Redesigning a nanobody against an IS110 family transposase, one step at a time

The target is an IS110 family transposase from Actinomycetes, possibly a single domain of it. Transposases of this kind help mobile DNA elements move. Every structure, contact and ranking described here was computed, and nothing was measured in a laboratory, so whether any of these designs really binds is unknown.

Target sequence: MSETAVTTQVVVLGVDTHQQTHHAAIAATDGRPLADREFPTTTAGYTQLWQWACGFGRVEDAAVESSASYGAGLTRMLTAEGVRVIEVNTPDLPRRYAHGKTDQ

The starting binder is a nanobody of 120 residues, numbered here simply by position along the chain.

Starting design: EVQLVESGGGLVQPGGSLRLSCTTSTSLSNLIAMGWYRQAPGKQRELVASITRDGSTYYADSMKGRFTISRDNARNTVFLEMNNLTTEDTAVYYCNAYEDTGDDYPEKYWGQGTQVTVSS

Backbone model:
Amino acid sequence: MSETAVTTQVVVLGVDTHQQTHHAAIAATDGRPLADREFPTTTAGYTQLWQWACGFGRVEDAAVESSASYGAGLTRMLTAEGVRVIEVNTPDLPRRYAHGKTDQ
Amino acid sequence: EVQLVESGGGLVQPGGSLRLSCTTSTSLSNLIAMGWYRQAPGKQRELVASITRDGSTYYADSMKGRFTISRDNARNTVFLEMNNLTTEDTAVYYCNAYEDTGDDYPEKYWGQGTQVTVSS
Repeated sequence: MSETAVTTQVVVLGVDTHQQTHHAAIAATDGRPLADREFPTTTAGYTQLWQWACGFGRVEDAAVESSASYGAGLTRMLTAEGVRVIEVNTPDLPRRYAHGKTDQ
Repeated sequence: EVQLVESGGGLVQPGGSLRLSCTTSTSLSNLIAMGWYRQAPGKQRELVASITRDGSTYYADSMKGRFTISRDNARNTVFLEMNNLTTEDTAVYYCNAYEDTGDDYPEKYWGQGTQVTVSS
């Protein structure tokens, strides 16, 4: 059952950040999971993560969960791309996102 | 500063093929990634394909199997081969690149775009 009607290909990005890797997940706006993948915690890794995410659609919102400052570079890149970023740092912010993301 | 020049756009019939090229003013080894985006009338710009310095490729789900991104490091050029085109592929295609500047996020560059029109 397919429709050719105009659709907004908008996706939501969630990222769990660590010293060496970032684990990214993509979901549709209705919450349906689409994919997940790990990327290195480097500028090249952030760029790969962004390119991978864009393959699913337009990223408008991201939740970035990190300990310490590991997510700062990714957050700066996503902000520069126009993404609305919610950064979650242990223990500074609520640990849950709307879809039940885990505590750190 | 990185300059990007696209070429290879044009008019093609449905089912046809085109090859787009994007030449950079710098060595491809200085770029983290290069890619192609497109913007159809009334739509927002969307990813088509990208290739990173390590050779990894990423494709929008809707283009998988029809489009191939590749590069020629000696000519500082990235290609997009588009096959089995349909009218839905009509758009301006933009080359982009990400440069590692030593900061914790990359510098982004865009070309001026090349028109692809699929029409009988």

In its predicted pose, the starting nanobody sits on helical stretches of the target between Thr43 and Gly55 and between Gly73 and Glu81, with Arg37 and Arg58 at the edges. From CDR1, binder Ile32 rests on target Thr43, Ala44 and Thr47. From CDR2, Ser50, Thr52, Asp54 and Tyr58 reach Gln48, Gln51, Trp52 and Arg37. CDR3 supplies Tyr98, which lies on Thr47 and Met77 and hydrogen-bonds to Trp50 and Glu81. Nearby, Asp104 pairs with Arg76 and Lys108 with Glu81, both through opposite charges, while Pro106 touches Thr43 and Met77. In each step below, mutations were made to the running best, which changed only when a variant was predicted to beat it.

Step 1 combined I32L and A33S in CDR1 with T52M and Y58I in CDR2. The variant came out ahead in the prediction and became the running best, carrying all four mutations forward. Leu32 kept the contacts of Ile32, and residue 33 stayed at the margin, near Thr47 and Gln51. Thr52 had hydrogen-bonded to Gln48; Met52 gave that up but lay across both Gln48 and Gln51. Ile58 lost Tyr58's hydrogen bond to Arg37 and kept its contact with Gln51 and Trp52. Greasy side chains probably suit the surface beside Trp52, though the four effects cannot be separated.

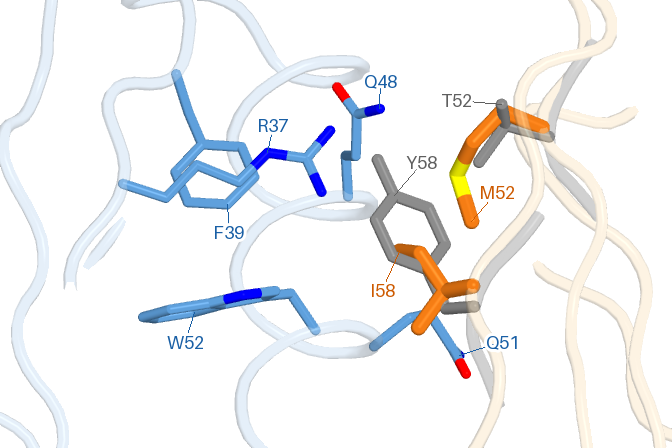
Close-up of Y58I and T52M near target Arg37, Phe39, Gln48, Gln51 and Trp52, with the old side chains gray, the new ones orange and the target blue. These views use one predicted model apiece and draw its polar contacts as dashes; the discussion ignores those that don't recur across predictions.

Step 2 paired Y98N with Y105N, both in CDR3. This variant was predicted to bind far worse, and the running best stayed. Tyr98 had been touching Thr47, Met77 and Glu81 while hydrogen-bonding to Trp50 and Glu81, and Tyr105 had covered Arg76 and Met77. With both changed, the model no longer settled on a trustworthy placement. Small, polar Asn offers neither ring nor bulk, a likely reason for the loss, shared between two positions.

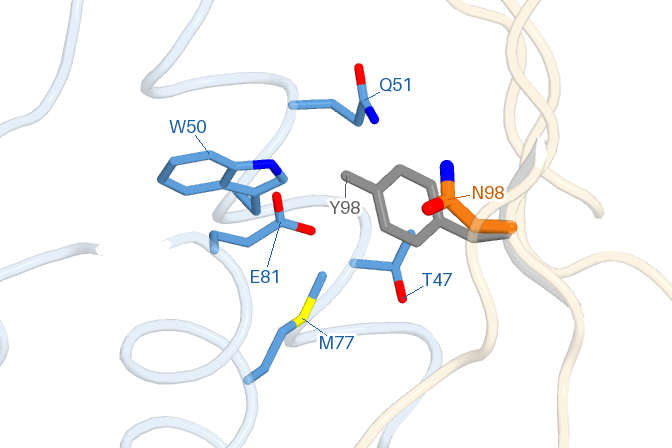
Close-up of Y98N, laid onto the earlier design's pose, with target Thr47, Trp50, Gln51, Met77 and Glu81.

Step 3 brought together S56E in CDR2 and Y98K, E99R and P106I in CDR3. Predicted affinity decreased sharply, and none of the four was kept. Before the change, Ser56 hydrogen-bonded to Gln48, Tyr98 and Pro106 held their usual contacts, and Glu99 had no lasting contact with the target. Afterward, no reliable pose emerged. Lys98 cannot replace an aromatic ring, which may have contributed, but the step does not show which mutation did the damage.

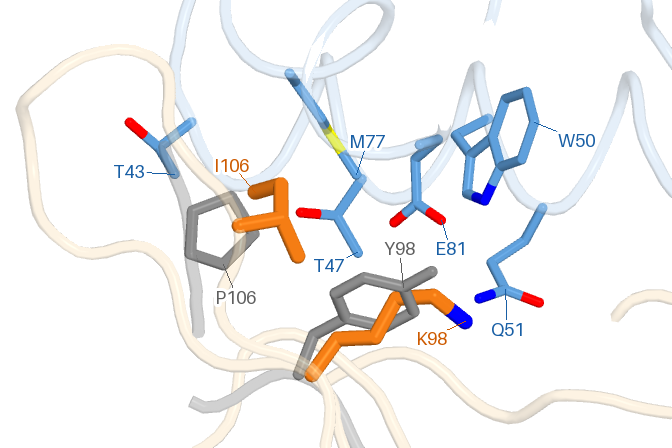
Close-up of Y98K and P106I, laid onto the earlier design's pose, with target Thr43, Thr47, Trp50, Gln51, Met77 and Glu81.

Step 4 consisted of I58Q, Y98L, D104Y and P106S. The result fell far behind the running best in the prediction, which therefore stood. Ile58 had covered Gln51 and Trp52, and Asp104 had formed a salt bridge with Arg76 while touching Gly73. The variant's placement was too uncertain to read contacts from. One plausible factor is that Tyr104 has no negative charge to offer Arg76, but three other mutations came with it.

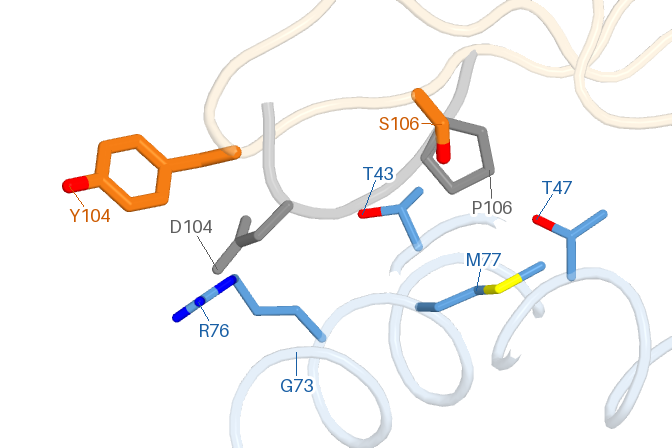
Close-up of D104Y and P106S, laid onto the earlier design's pose, with target Thr43, Thr47, Gly73, Arg76 and Met77.

Step 5 joined S56Y with N96I, Y98H and D104E. It was predicted to bind far more weakly, so the running best was unchanged. Asn96 had only grazed Gln51, whereas Ser56, Tyr98 and Asp104 all had definite partners. Again the model gave no pose worth trusting. D104E preserves the charge, so charge loss there cannot be the explanation; the contacts do not say which of the four mattered.

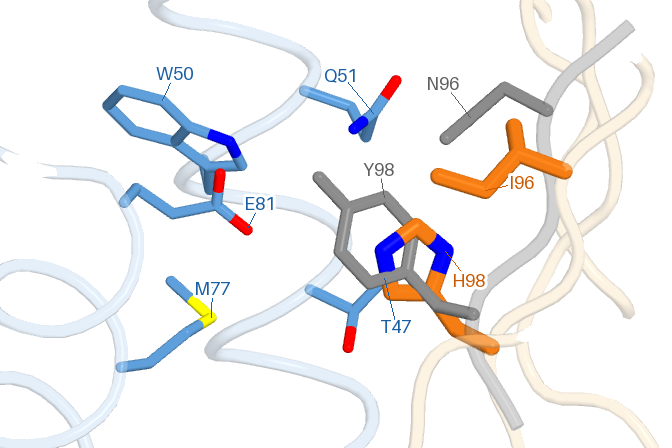
Close-up of Y98H and N96I with target Thr47, Trp50, Gln51, Met77 and Glu81.

Step 6 was a single mutation, L32M in CDR1. It came out behind in the prediction, by a plain margin rather than a collapse, and Leu32 stayed. Leu32 had rested on Thr43, Ala44 and Thr47, while Met32 held on to Thr43 alone. Since both side chains are hydrophobic, the likelier cause is a poorer fit of Met's longer, unbranched chain, not a change in polarity.

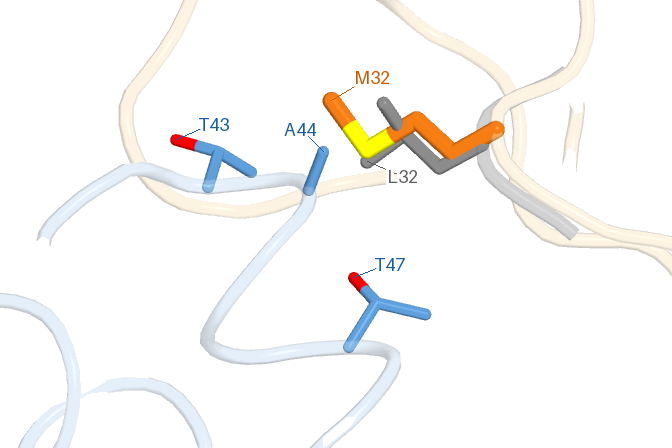
Close-up of L32M with target Thr43, Ala44 and Thr47.

Step 7 changed two CDR3 residues, Y98S and P106R. Predicted affinity dropped by a large amount, and both original residues were retained. Tyr98's contacts with Thr47, Trp50, Met77 and Glu81 and Pro106's with Thr43 and Met77 could not be traced in the variant, whose position was unresolved. Ser is far too small to fill Tyr's place, which probably hurt, although the share owed to Arg106 is unknown.

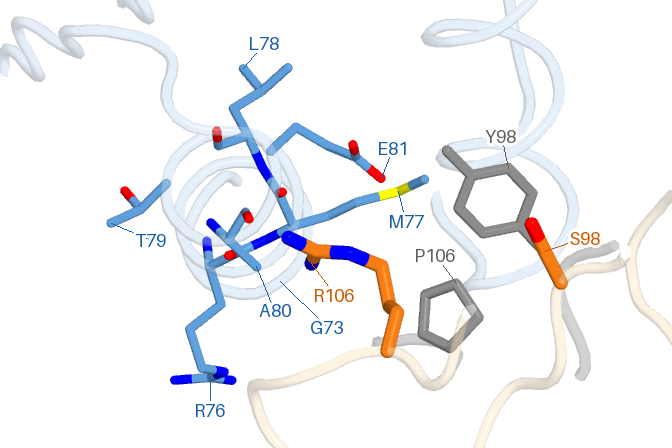
Close-up of P106R and Y98S, laid onto the earlier design's pose, with target Gly73, Arg76, Met77, Leu78, Thr79, Ala80 and Glu81.

Step 8 gathered S50L and M52N from CDR2 with Y98V and P106H from CDR3. The variant was predicted to bind much worse than the running best, which remained in place. Here the whole binder shifted to a different pose. Leu50 now met Glu81 instead of Gln51, Asn52 left Gln48 and Gln51 for the fringe near Arg76 and Ala80, Val98 touched Glu81 and Gly82, and His106 touched Gly82. Val98 lacks the hydroxyl and ring of Tyr, which may have loosened the original docking, but the four changes cannot be told apart.

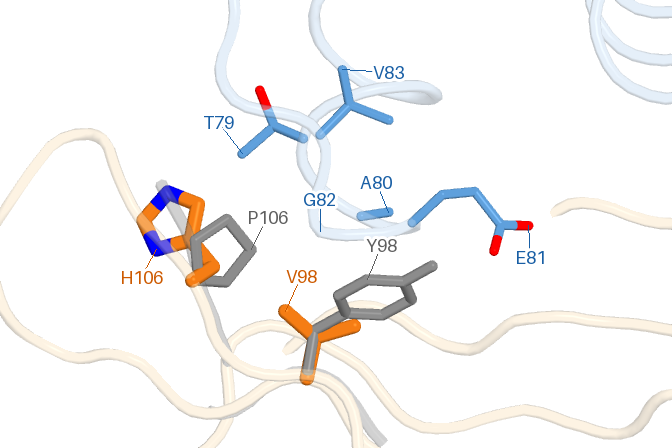
Close-up of Y98V and P106H, with the old binder laid onto the new pose and target Thr79, Ala80, Glu81, Gly82 and Val83 drawn.

Step 9 was P106I alone. It was predicted to bind better, and Ile106 joined the running best. Pro106 had touched Thr43 and Met77; Ile106 touched both and added Tyr46. Around it, Asp100 gained contact and a hydrogen bond with Thr43, and the backbone of Asp104 gained one to Arg76, while Tyr105 let go of Met77. The larger hydrophobic side chain probably covers more of this patch. The result also suggests that P106I was not what sank step 3.

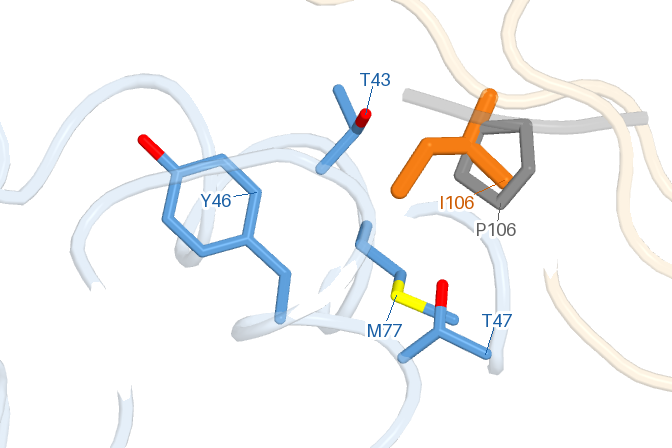
Close-up of P106I with target Thr43, Tyr46, Thr47 and Met77.

Step 10 was another lone mutation, L32R. The prediction placed it far behind, and Leu32 was kept. The binder moved to a different pose in which Arg32 lay on Ser69 and Tyr70, away from Thr43, Ala44 and Thr47. A long, charged side chain is likely a poor replacement for a compact greasy one at this spot, and here no other mutation shares the blame.

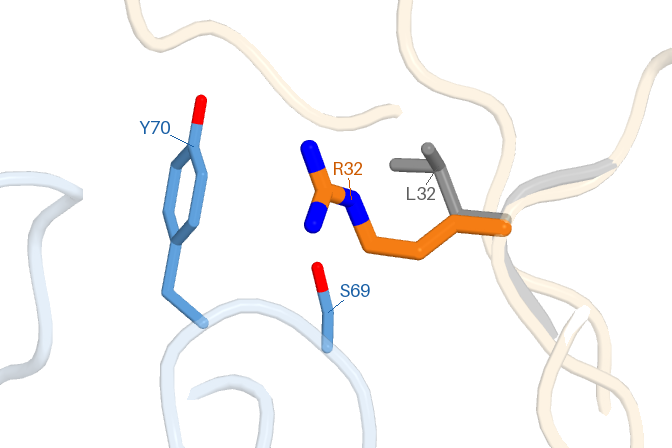
Close-up of L32R, with the old binder laid onto the new pose and target Ser69 and Tyr70 drawn.

Step 11 put L32R together with R53W, Y59D and K108R. It too was predicted to bind far more weakly, leaving the running best as it was. The pose was displaced again, with Arg32 on Ser69 and Tyr70. Lys108 had paired with Glu81; Arg108 instead formed a salt bridge with Glu87 and hydrogen bonds to Asn89 and the backbone of Val88. Residues 53 and 59 had little contact before or after. As L32R alone gave a similar outcome, it probably accounts for much of this one, and the other three remain untested.

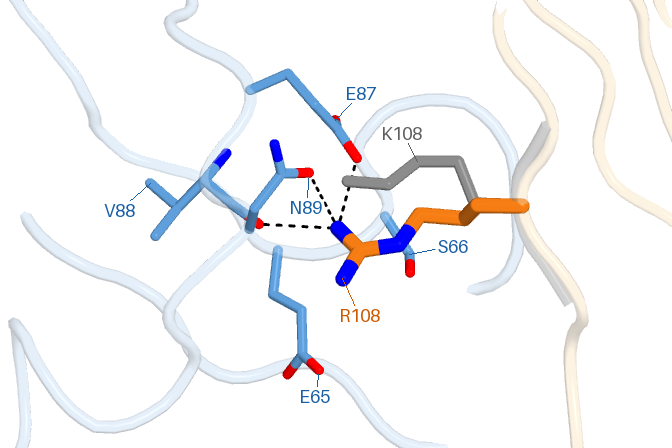
Close-up of K108R, with the old binder laid onto the new pose and target Glu65, Ser66, Glu87, Val88 and Asn89 drawn.

Step 12 united S33N with Y98H, D100Q and Y105E. Predicted affinity decreased, plainly but not drastically, and no mutation was carried forward. Asn33 gained a hydrogen bond to Gln51, and Gln100 kept Asp100's link to Thr43. Against that, His98 lost the hydrogen bond to Trp50, Glu105 left Arg76 for the edge of Thr43, and Asp104's backbone bond to Arg76 disappeared. The losses seem to outweigh the gains, though no single mutation can be held responsible.

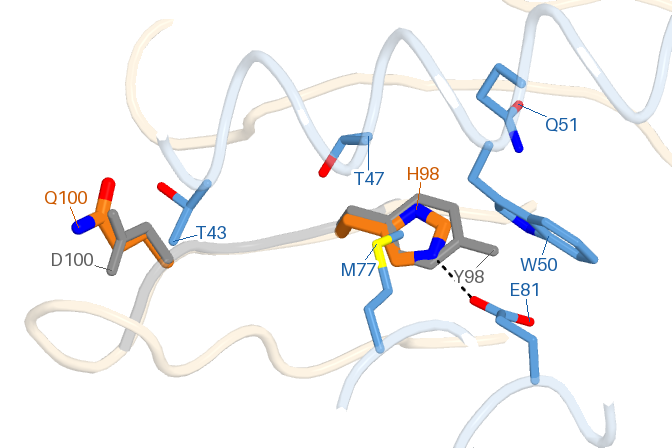
Close-up of Y98H and D100Q with target Thr43, Thr47, Trp50, Gln51, Met77 and Glu81.

Step 13 made L32Q in CDR1 and D54Q in CDR2. The pair was predicted to bind far worse, and the running best held. Leu32 had its hydrophobic contacts and Asp54 a hydrogen bond to Gln48; the variant had no dependable pose in which to look for either. Polar Gln32 probably suits the Thr43, Ala44 and Thr47 patch less well than Leu, but D54Q could also have contributed.

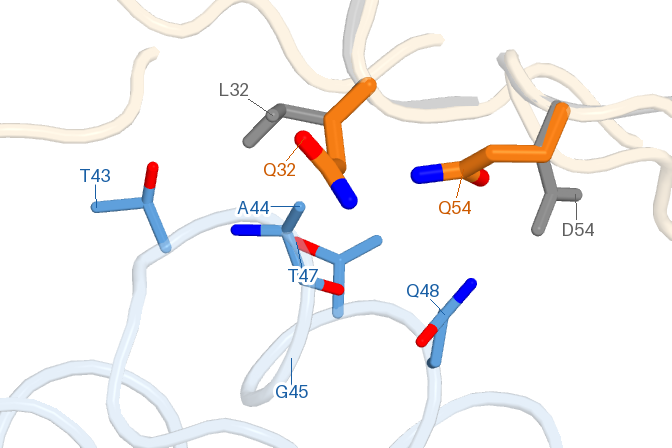
Close-up of L32Q and D54Q, laid onto the earlier design's pose, with target Thr43, Ala44, Gly45, Thr47 and Gln48.

Step 14 combined M34V in CDR1 with S56E in CDR2. This variant was predicted to bind more tightly, and both mutations entered the running best. Residue 34 had no lasting target contact before or after. Ser56 had merely skirted Gln48, whereas Glu56 hydrogen-bonded to it and formed a salt bridge with Arg37. That pairing of opposite charges is the likeliest reason, though an indirect effect of Val34 cannot be excluded. Tyr98 also gained contact with Trp50.

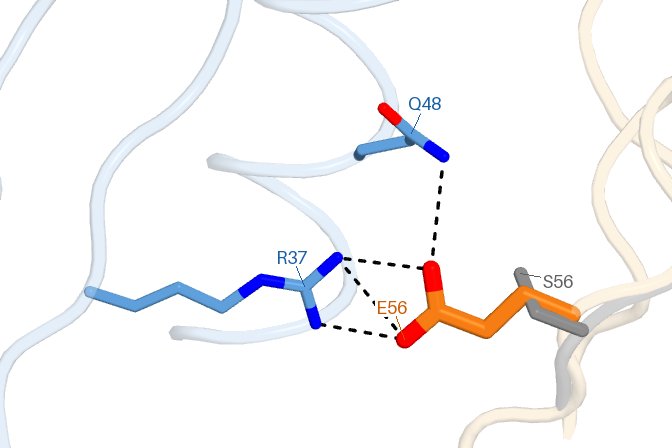
Close-up of S56E with target Arg37 and Gln48.

Step 15 assembled L32I, S50I, D103K and I106E. It came out far behind in the prediction, and all four were dropped. Leu32 and Ile106 had covered the Thr43 side of the site, Ser50 had hydrogen-bonded to Gln51, and Asp103 had sat at the edge of Arg76. No convincing pose was found for the variant. A charged Glu106 in place of a greasy Ile is a plausible culprit, but not an isolated one.

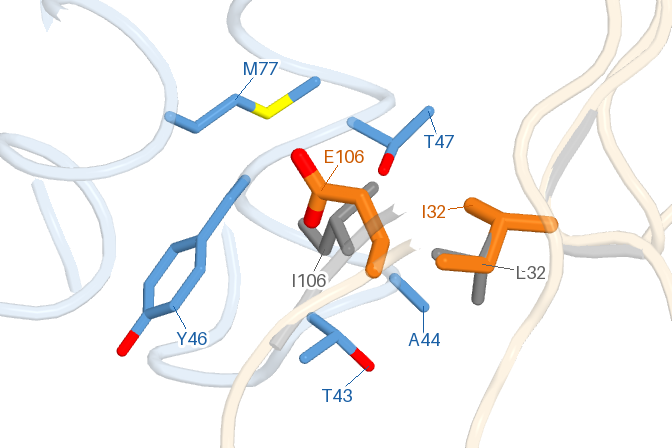
Close-up of I106E and L32I, laid onto the earlier design's pose, with target Thr43, Ala44, Tyr46, Thr47 and Met77.

Step 16 was Y59W, on its own in CDR2. Predicted affinity was about the same, so the running best kept Tyr59. Both residues did no more than brush Gly55. With one aromatic side chain replacing another at the margin, little change is unsurprising.

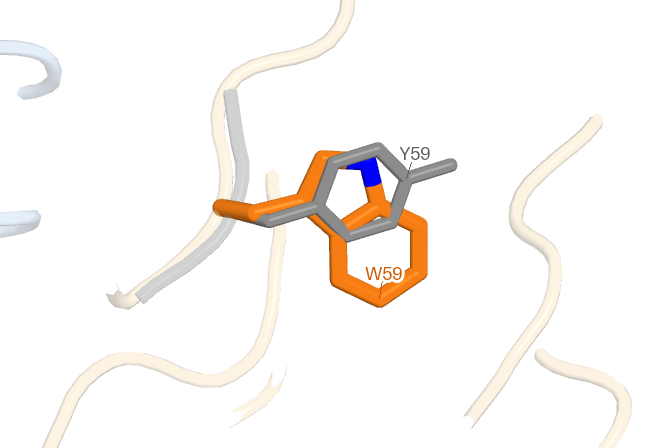
Close-up of Y59W, with no target residue close enough to be drawn.

Step 17 merged S33K, M52I, Y59F and Y98P. The variant was predicted to bind far more weakly, and the running best stayed. Met52 had covered Gln48 and Gln51, and Tyr98 had touched Thr47, Trp50, Met77 and Glu81, with hydrogen bonds to the last three's Trp50 and Glu81; residues 33 and 59 were peripheral. The variant's pose could not be determined with confidence. Pro98 has no aromatic ring or hydroxyl, a probable handicap, but it was one change of four.

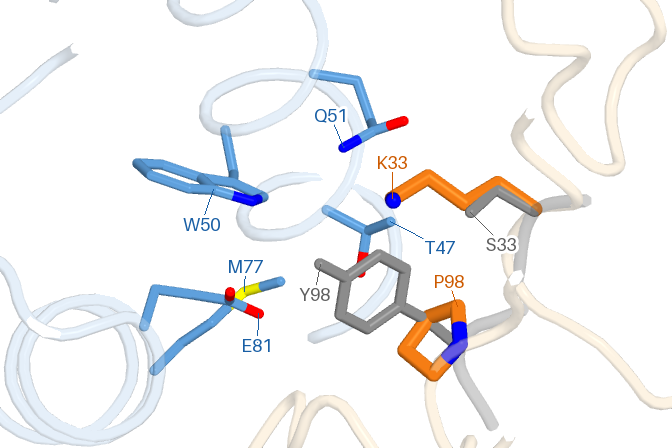
Close-up of Y98P and S33K, laid onto the earlier design's pose, with target Thr47, Trp50, Gln51, Met77 and Glu81.

The overall best is therefore the design from step 14, which carries I32L, A33S, M34V, T52M, S56E, Y58I and P106I. It is predicted to bind far better than the starting design, in a pose the model holds with confidence.

Final design: EVQLVESGGGLVQPGGSLRLSCTTSTSLSNLLSVGWYRQAPGKQRELVASIMRDGETIYADSMKGRFTISRDNARNTVFLEMNNLTTEDTAVYYCNAYEDTGDDYIEKYWGQGTQVTVSS

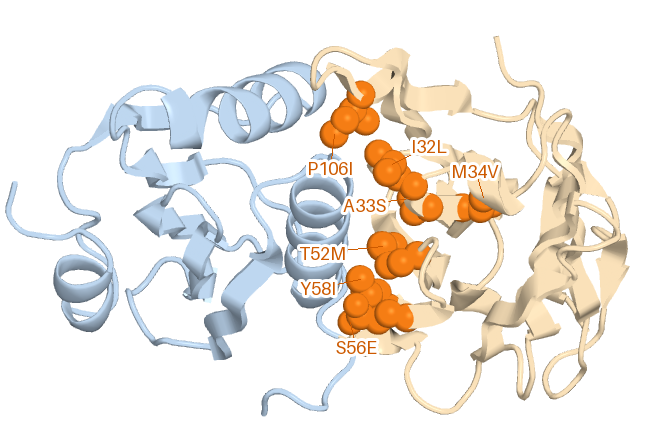
The whole final complex, target pale blue and binder pale orange, with the side chains that differ from the start shown as orange spheres.

What does this target want from a binder? The predictions favor a compact hydrophobic residue at position 32, against Thr43, Ala44 and Thr47. Leu is the best supported there: Met alone was worse and Arg alone far worse, while Gln failed in company. At 106, Ile beat Pro in a clean comparison, by reaching Thr43, Tyr46 and Met77; Ser, Arg, His and Glu appeared only in losing groups. Met52 and Ile58, beside Gln48, Gln51 and Trp52, arrived in a winning group, so their individual worth is less certain.

Position 98 favors Tyr, which combines a ring against Thr47, Trp50 and Met77 with hydrogen bonds to Trp50 and Glu81. Every variant that replaced it fell behind, yet never with that change alone. Charge matters at the edges: Glu56 faces Arg37, Asp104 faces Arg76 and Lys108 faces Glu81. Keeping those pairings is sensible, though none was tested in isolation. Position 59 seems to tolerate Tyr or Trp. Above all, the predictions advise against putting a charge at 32, and against changing several contact residues at once, which makes a failure hard to read.